Reading a nanobody interface on a Flavobacterium DUF1896 protein

The binder covers a mostly helical surface on a DUF1896 domain-containing protein from Flavobacterium, where leucine, methionine and isoleucine side chains lie among acidic and polar ones. Everything here is computed: the structures are predictions, and each outcome comes from assessing the modelled interface, with no laboratory measurement.

The target sequence, which may be one domain of the protein, is: MEDLLKEKLWFYIIHNNPDLMFTLQEEYDVLGYLNEKVGSVKSLLEDMLSEDTPQYIIEEICLNILTEDLKPSRFIYLRSLLSEEFEKTYAAFQESGILTYEVINLIESCQPIFEAIGFTKENEEDPTLRNALIGQIADYLS

The starting binder, a nanobody of 113 residues, is: DVQLQASGGGSVQAGGSLRLSCVASQNLGSFHALGWYRQVPGSQRERVALIARENIVYAGSVEGRFTISRDNAKNSIYLQMNNLKPEDSAVYYCRAFSRRSYWGQGTQVTVSS

Predicted complex (target, then binder):
């Protein structure tokens, strides 16, 4: 069960937080990170198994816990914003194979805005945040 | 810290009904799952009902008779218990899951024949 959770957590990171994926790979810490995270839910996992909780429910609960600090994703948000508001640039980045790297660069460029306004589940739909980020992306691209 | 306050226990005759309530000190949306468990003295706690997002599971012994539900506006989860049997007599606990799980204090249910 623990190995399955590590695989699913890594799959989640690759697709939702590739900035974290690259950091962990560059620091040679992928396995250490996964072991520590899944280890933090080991006691709860074992309790649910002893309580005859269905495996798919255990997986859902544990993965939600393991990914909580990875949400909301700045990468997913900025990629969607780029695709919605900068369609030609988005298509060009996809065609040239640099989209992921350019969105990671946007995370760094937008960091002061994310820190000043906040980026939480509660304000994910805030138009002030969205408009500020659009302005910063326009600056980045100019 | 998370606090869960269970209530609604009591004594009923077999065939009767009870509704258990559990009020959380935090928004229910902050939890990944919510459930009801029960314990008979000398035994381990057993899962009665569990909501994990859209998935609901019941113990086989209560399926069709018990219904778990939630009211996010009241930060409350409920267990509607119908057609109660003497073997349903136990202390009932609510449980919430976030980075770890949290237990309410129990509420006693006693079903007499």
């Amino acid at each position: 069960m623990e190995d399955l959770l590590k695989e699913k957590l890594w799959f989640y990171i690759i697709h939702n937080n590739p900035d974290l994926m690259f950091t962990l790979q560059e620091e040679y810490d992928v396995l250490g990170y996964l072991n520590e995270k899944v280890g933090s839910v080991k006691s709860l996992l074992e309790d649910m198994l002893s309580e005859d909780t269905p495996q798919y429910i255990i997986e859902e609960i544990c993965l939600n816990i393991l990914t909580e600090d990875l949400k909301p994703s700045r990468f997913i948000y900025l990629r969607s914003l780029l695709s919605e508001e900068f369609e030609k640039t988005y298509a060009a980045f996809q065609e040239s194979g640099i989209l992921t790297y350019e969105v990671i660069n946007l995370i760094e460029s937008c960091q002061p805005i994310f820190e000043a306004i906040g980026f939480t589940k509660e304000n994910e739909e805030d138009p002030t945040l969205r408009n500020a980020l659009i302005g910063q992306i326009a600056d980045y691209l100019s | 810290d998370v606090q869960l306050q269970a209530s609604g226990g009591g004594s009923v005759q077999a065939g009767g009904s009870l509704r258990l309530s559990c009020v959380a000190s935090q928004n229910l949306g902050s939890f990944h799952a919510l459930g009801w468990y029960r314990q008979v003295p000398g035994s381990q706690r057993e899962r009665v009902a569990l909501i994990a997002r859209e998935n609901i599971v019941y113990a086989g012994s209560v399926e069709g008779r018990f219904t778990i539900s939630r009211d996010n506006a009241k930060n409350s989860i409920y267990l509607q218990m119908n057609n109660l049997k003497p073997e349903d007599s136990a202390v009932y606990y609510c449980r919430a899951f976030s980075r770890r799980s949290y237990w309410g204090q129990g509420t006693q249910v006693t079903v007499s024949s």

Numbering is sequential along each chain and follows no antibody scheme. Each candidate is made from the best design so far and compared with it. Edited residues belong to the binder, and the residues they touch belong to the target.

1. H32L replaces a CDR1 histidine that packs on Asn64 and Ile65 and hydrogen-bonds to Glu68, while A52L enlarges a CDR2 alanine resting on Ile57. Is the binder predicted to become less sticky toward the target? Yes, far less, and no reliable pose emerges. Leucine cannot make the histidine's hydrogen bond and may crowd position 52, so either edit could be responsible.

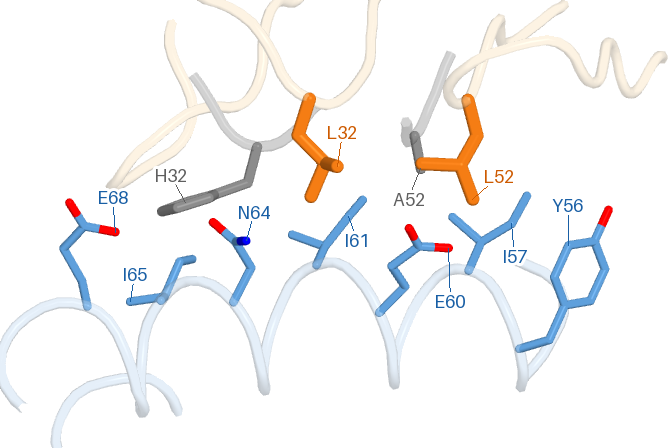
H32L and A52L near the target's Ile57, Asn64, Ile65 and Glu68, with old side chains gray, new ones orange and target residues blue. In every panel, a dashed line is a polar contact in that particular model; the description keeps to bonds found in a majority of the models.

2. A52L again changes the alanine on Ile57, now with R95E, which reverses the charge of a CDR3 arginine salt-bridged to Glu51. How would you describe the predicted impact on binding? Strongly negative, with no dependable placement of the binder. Glu95 would probably repel Glu51, although crowding by Leu52 remains a suspect too.

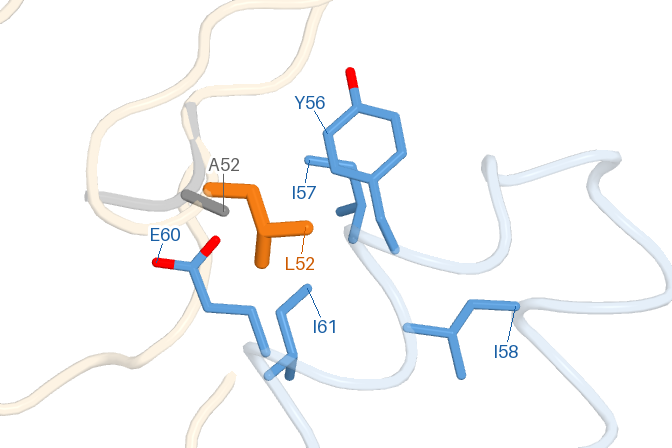
A52L beside the target's Tyr56, Ile57, Glu60 and Ile61.

3. In CDR2, L50R changes a leucine that grazes Thr53, Ile57 and Ile61, and V57I lengthens a valine packed on Pro54. Is this candidate predicted to bind more strongly? No, it appears to bind much more weakly, and its pose is uncertain. A charge pressed against isoleucines is a plausible cost, but the two edits cannot be separated.

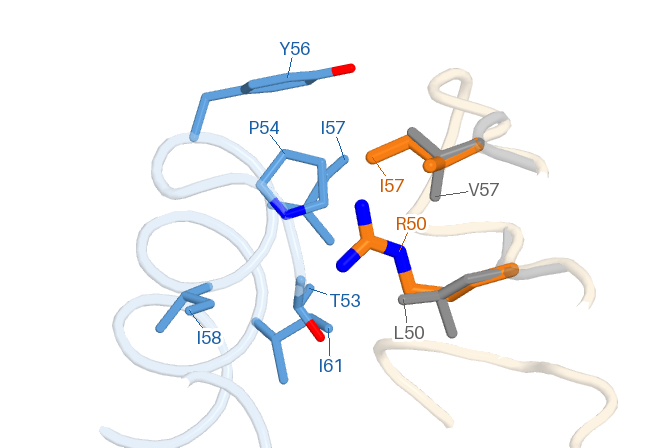
L50R and V57I near the target's Thr53, Pro54, Ile57 and Ile61.

4. L50A shortens that lightly touching leucine, and N55H replaces a CDR2 asparagine that packs on Tyr56 and Ile57 and hydrogen-bonds to Glu60. Would the modelled binding be stronger or weaker? Much weaker, it seems, with no convincing complex. Alanine may leave a gap, and a histidine ring may not fit where the asparagine does.

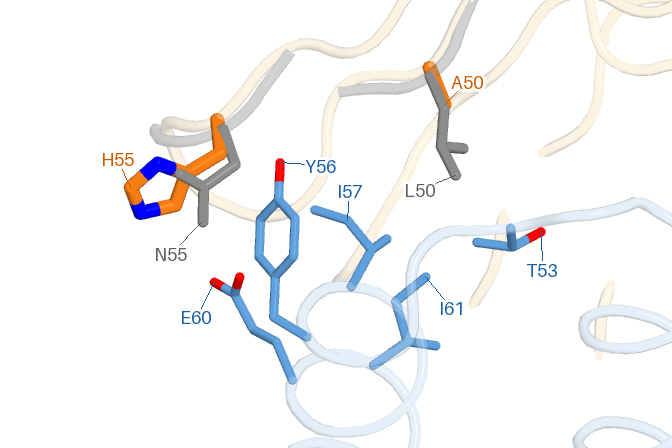
N55H and L50A near the target's Tyr56, Ile57, Glu60 and Ile61.

5. V57F puts a ring in place of the valine on Pro54, and R95I removes the arginine paired with Glu51. Does the model make the binder less sticky? Yes, by a wide margin, and it finds no trustworthy pose. Isoleucine cannot form a salt bridge, and phenylalanine may be too bulky here.

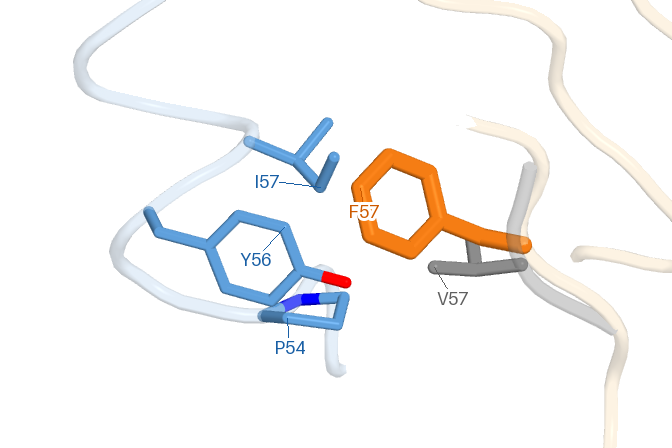
V57F beside the target's Pro54, Tyr56 and Ile57.

6. L50T changes the leucine near Ile57 and Ile61. R53Y replaces a CDR2 arginine that forms a salt bridge with Glu60, hydrogen-bonds to Asn64 and lies near the like-charged Lys71. F97Q replaces a CDR3 phenylalanine packed on Leu44, Met48 and Ile61. What impact on binding would you expect? The prediction is very negative, and the binder has no settled position. Polar glutamine seems poorly suited to that hydrophobic patch, though any of the edits may contribute.

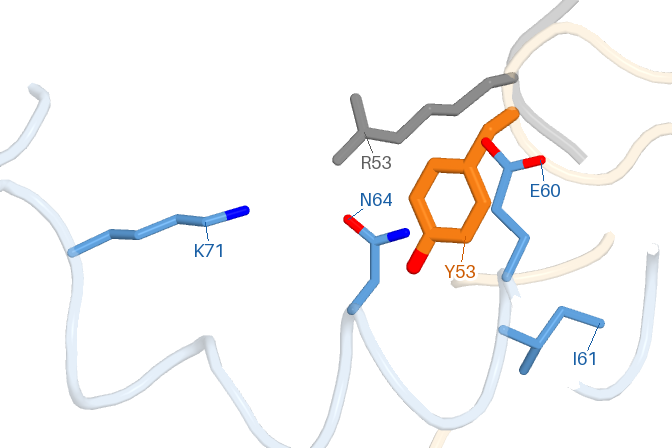
R53Y near the target's Glu60, Asn64 and Lys71.

7. A52G and N55G strip the side chains that meet Tyr56, Ile57 and Glu60, while S98T enlarges a CDR3 serine that brushes Ile65. Is stronger binding predicted? No, it appears far weaker, again without a reliable pose. The glycines remove contact surface and may leave CDR2 too flexible.

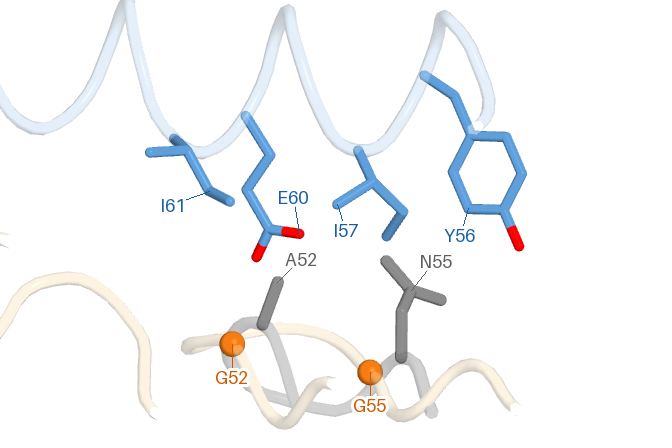
N55G and A52G near the target's Tyr56, Ile57 and Glu60.

8. A33G trims a CDR1 alanine packed on Ile61, and S98A removes the hydroxyl from the serine near Ile65. Is this a stronger or a weaker candidate for binding in the model? Stronger, it seems, and both edits are carried forward. Gly33 and Ala98 touch those isoleucines only lightly, but the binder's His32 now packs on Ile61 and its Leu50 on Ile57. Its Arg53 loses both the bond to Asn64 and the close approach to Lys71. Less bulk may let neighbouring residues settle onto the target.

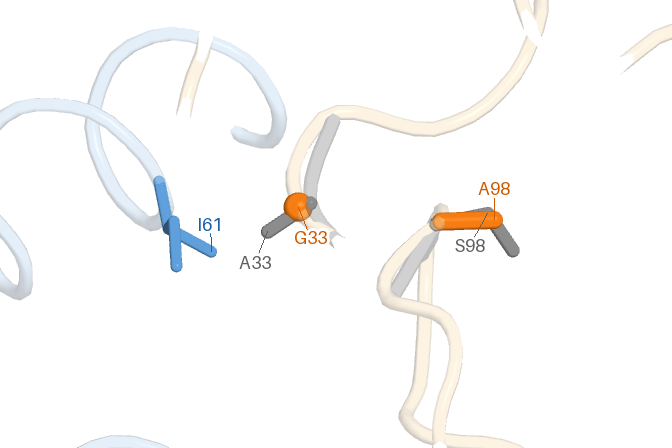
A33G and S98A, with the target's Ile61.

9. G33A restores the methyl group next to Ile61, and A52G removes one that now packs on Ile57 and Ile61. Is the binder expected to become less sticky? Yes, less sticky. Ala33 packs on Ile61 again, but the binder's His32 loses that contact, and Gly52 merely skims Glu60. The binder's Arg53 gives up its salt bridge with Glu60, although the backbone at 53 and 54 gains hydrogen bonds to it. A methyl group seems more useful at 52 than at 33.

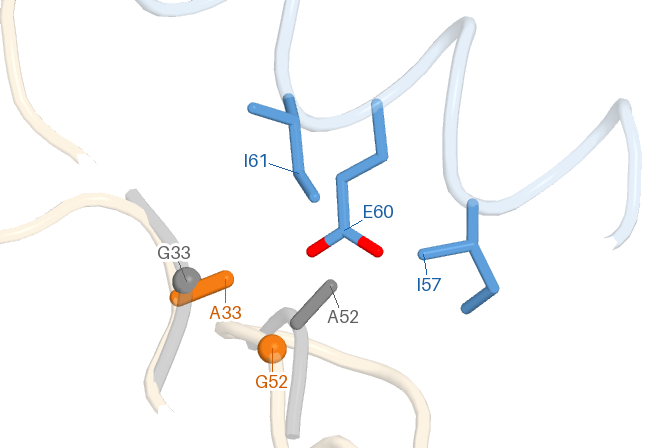
A52G and G33A near the target's Ile57, Glu60 and Ile61.

10. R53Y and R95F replace the arginines paired with Glu60 and Glu51, and F97Y adds a hydroxyl to the ring on Leu44, Met48 and Ile61. How would you describe the computed effect on binding? Severely negative, with no credible pose. Giving up both salt bridges for bulky rings, while making the hydrophobic contact more polar, offers several possible causes.

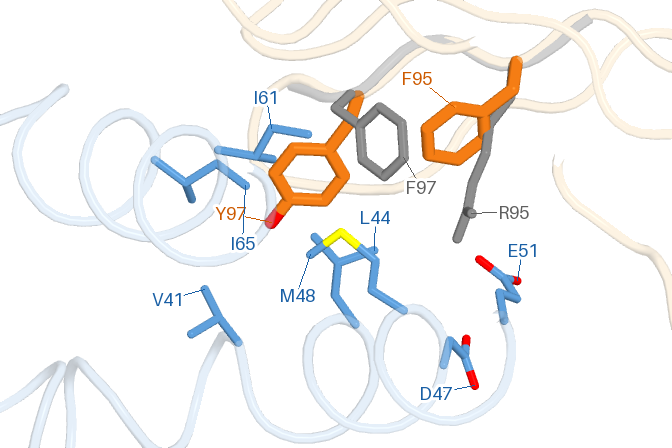
F97Y and R95F near the target's Leu44, Met48, Glu51 and Ile61.

11. N55Y enlarges the asparagine lying on Tyr56 and Ile57, and R95N replaces the arginine paired with Glu51. Is this candidate predicted to bind more strongly? No, it appears comparable, and the edits are not kept. The binder adopts a different pose, in which Tyr55 packs on Leu44 and Ile65 and hydrogen-bonds to the backbone of Ser40, while Asn95 has no lasting contact. The tie therefore says little about whether the original pose tolerates these edits.

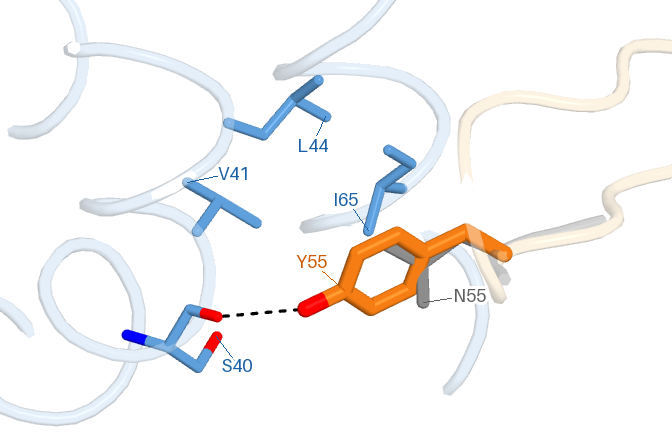
N55Y near the target's Ser40, Val41, Leu44 and Ile65.

12. H32K replaces the histidine that packs on Ile61, Asn64 and Ile65 and bonds to Glu68, while R53E reverses the charge of the arginine paired with Glu60. Would predicted binding be stronger or weaker? Stronger, it seems, so both edits stay. Lys32 keeps the packing and forms a salt bridge with Glu68, despite lying near Lys121. Glu53 hydrogen-bonds to Asn64, the binder's backbone at 53 and 54 bonds to Glu60, and its Leu50 gains Ile61. Together these gains apparently outweigh the lost salt bridge.

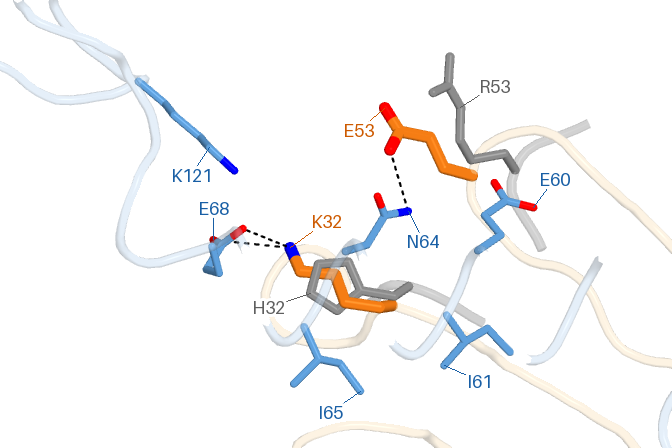
H32K and R53E near the target's Glu60, Asn64, Glu68 and Lys121.

13. K32I replaces the lysine paired with Glu68, and A52T enlarges the alanine now packed on Ile57, Glu60 and Ile61. Does the modelled binder become less sticky? Yes, it does. Ile32 retains Ile61, Asn64 and Ile65 but loses Glu68. Thr52 hydrogen-bonds to Glu60 but leaves Ile57, the binder's Leu50 loses its packing, and the backbone bond from position 53 to Glu60 disappears. Both the missing charge and the extra bulk may matter.

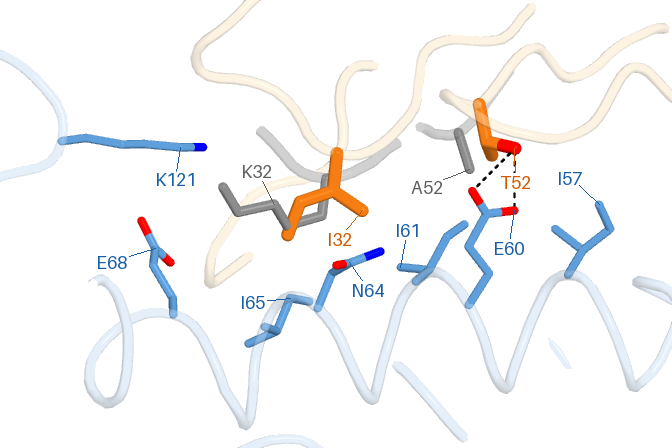
K32I and A52T near the target's Ile57, Glu60, Ile61 and Glu68.

14. G33E adds an acidic side chain where glycine just reaches Ile61, and A98S returns a hydroxyl to the alanine skimming Leu44 and Ile65. What is the predicted impact on binding? Heavily negative, and no pose is well supported. The starting design tolerates Ser98, so the likelier cause is glutamate crowded against a hydrophobic surface.

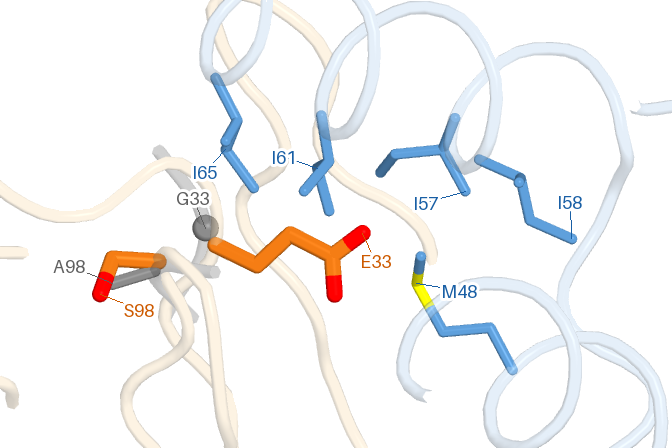
G33E and A98S near the target's Met48, Ile57, Ile61 and Ile65.

15. F97V shrinks the phenylalanine on Leu44, Met48 and Ile61, and R100Y replaces a CDR3 arginine that grazes Leu44. Is tighter binding predicted? No, it appears much weaker. Val97 reaches only Leu44, Tyr100 makes no steady contact, and the binder's Lys32, Leu50 and Ala52 each lose some packing. Valine is probably too short to span the patch.

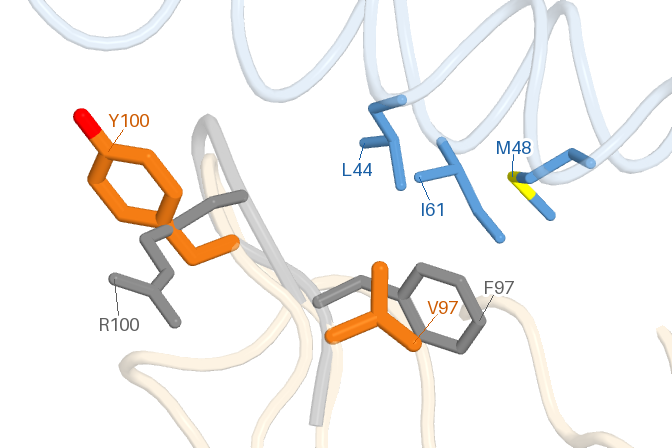
F97V and R100Y near the target's Leu44, Met48 and Ile61.

16. G29S and S30N alter CDR1 residues with no persistent target contact. R99Y replaces a CDR3 arginine that hydrogen-bonds to Ser40, packs on Ile65 and sits near the like-charged Lys37. Is this a stronger or a weaker candidate in the prediction? Neither; it seems equivalent, and the best design so far stands. Ser29 and Asn30 remain out of contact, while Tyr99 bonds to Lys37 and packs on Ser40, Val41 and Ile65. The new contacts may simply substitute for the old.

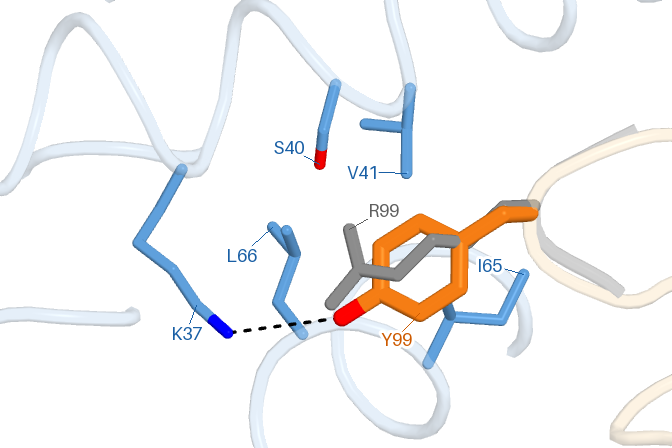
R99Y near the target's Lys37, Ser40, Val41 and Ile65.

17. S30R changes the noncontacting serine, E54I replaces a CDR2 glutamate that packs on Glu60 and bonds to it through the backbone, and R99E reverses the charge near Lys37. Is the binder predicted to become less sticky? No, it becomes stickier, and all three edits are carried forward. Arg30 has no steady contact, Ile54 keeps the backbone bond, and Glu99 only brushes Ser40. The binder's framework Arg47 gains a hydrogen bond to Thr53, while its Glu53 now lies close to Glu60. Relief of repulsion at 54 and 99 may help, but the contacts do not clearly explain the gain.

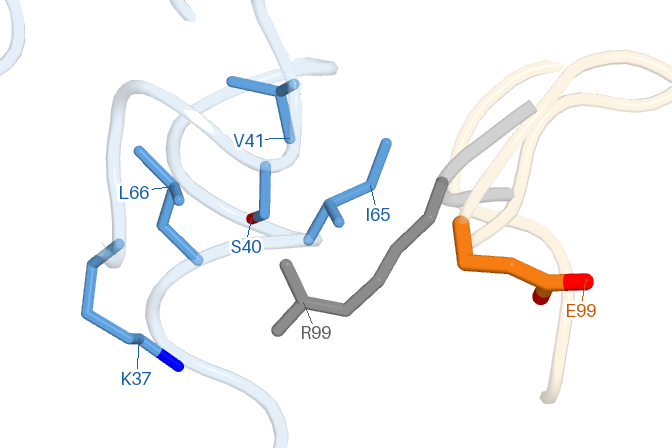
R99E near the target's Lys37, Ser40 and Ile65.

18. G33P replaces the glycine beside Ile61, F97L changes the ring on Leu44, Met48 and Ile61, and A98T enlarges the alanine near Leu44 and Ile65. How would you describe the modelled impact on binding? Strongly negative. Pro33 packs on Ile61, Leu97 no longer reaches it, and Thr98 still touches only lightly. The binder's Arg47 gains a salt bridge with Glu51, but its Lys32 loses packing on Asn64, Ile65 and Glu68. Proline may displace CDR1, while leucine covers less of the patch.

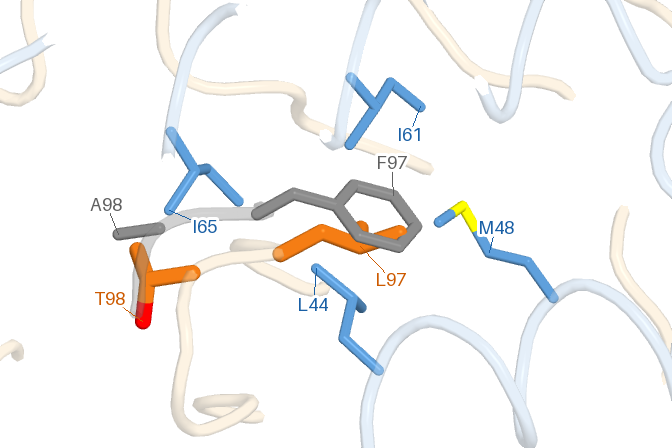
F97L and A98T near the target's Leu44, Met48, Ile61 and Ile65.

The best design overall is candidate 17, which carries S30R, H32K, A33G, R53E, E54I, S98A and R99E. It is predicted to bind far better than the starting design, with a confidently modelled interface.

Its sequence is: DVQLQASGGGSVQAGGSLRLSCVASQNLGRFKGLGWYRQVPGSQRERVALIAEINIVYAGSVEGRFTISRDNAKNSIYLQMNNLKPEDSAVYYCRAFAERSYWGQGTQVTVSS

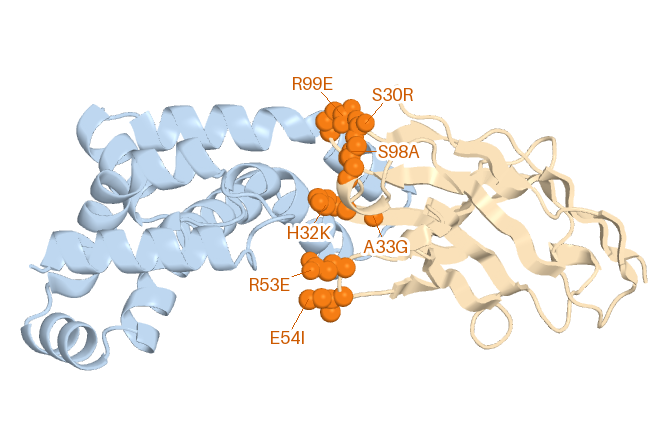
The final complex, with the target pale blue, the binder pale orange and the side chains that differ from the start as orange spheres.

What does this target want from a binder? Every candidate combines edits, so the lessons for single positions are inferences. The predictions favor close hydrophobic packing at the centre: the binder's Phe97 spans the target's Leu44, Met48 and Ile61, while its Leu50 and Ala52 cover Ile57 and Ile61, and its Val57 rests on Pro54. They also favor very small residues nearby, with glycine at binder position 33 and alanine at 98.

Around that centre, the predictions favor positive side chains for the target's acids, with Lys32 meeting Glu68 and Arg95 meeting Glu51, while the binder's Arg47 hydrogen-bonds to the target's 51 to 53 stretch. The target's Glu60 needs no salt bridge in these models, being held by the binder's Asn55 and CDR2 backbone while the binder's Glu53 bonds to Asn64. On the binder, the predictions argue against replacing Phe97, enlarging or removing the side chain at 52, putting bulk or charge at 33, and trading the charges at 32 or 95 for hydrophobic side chains.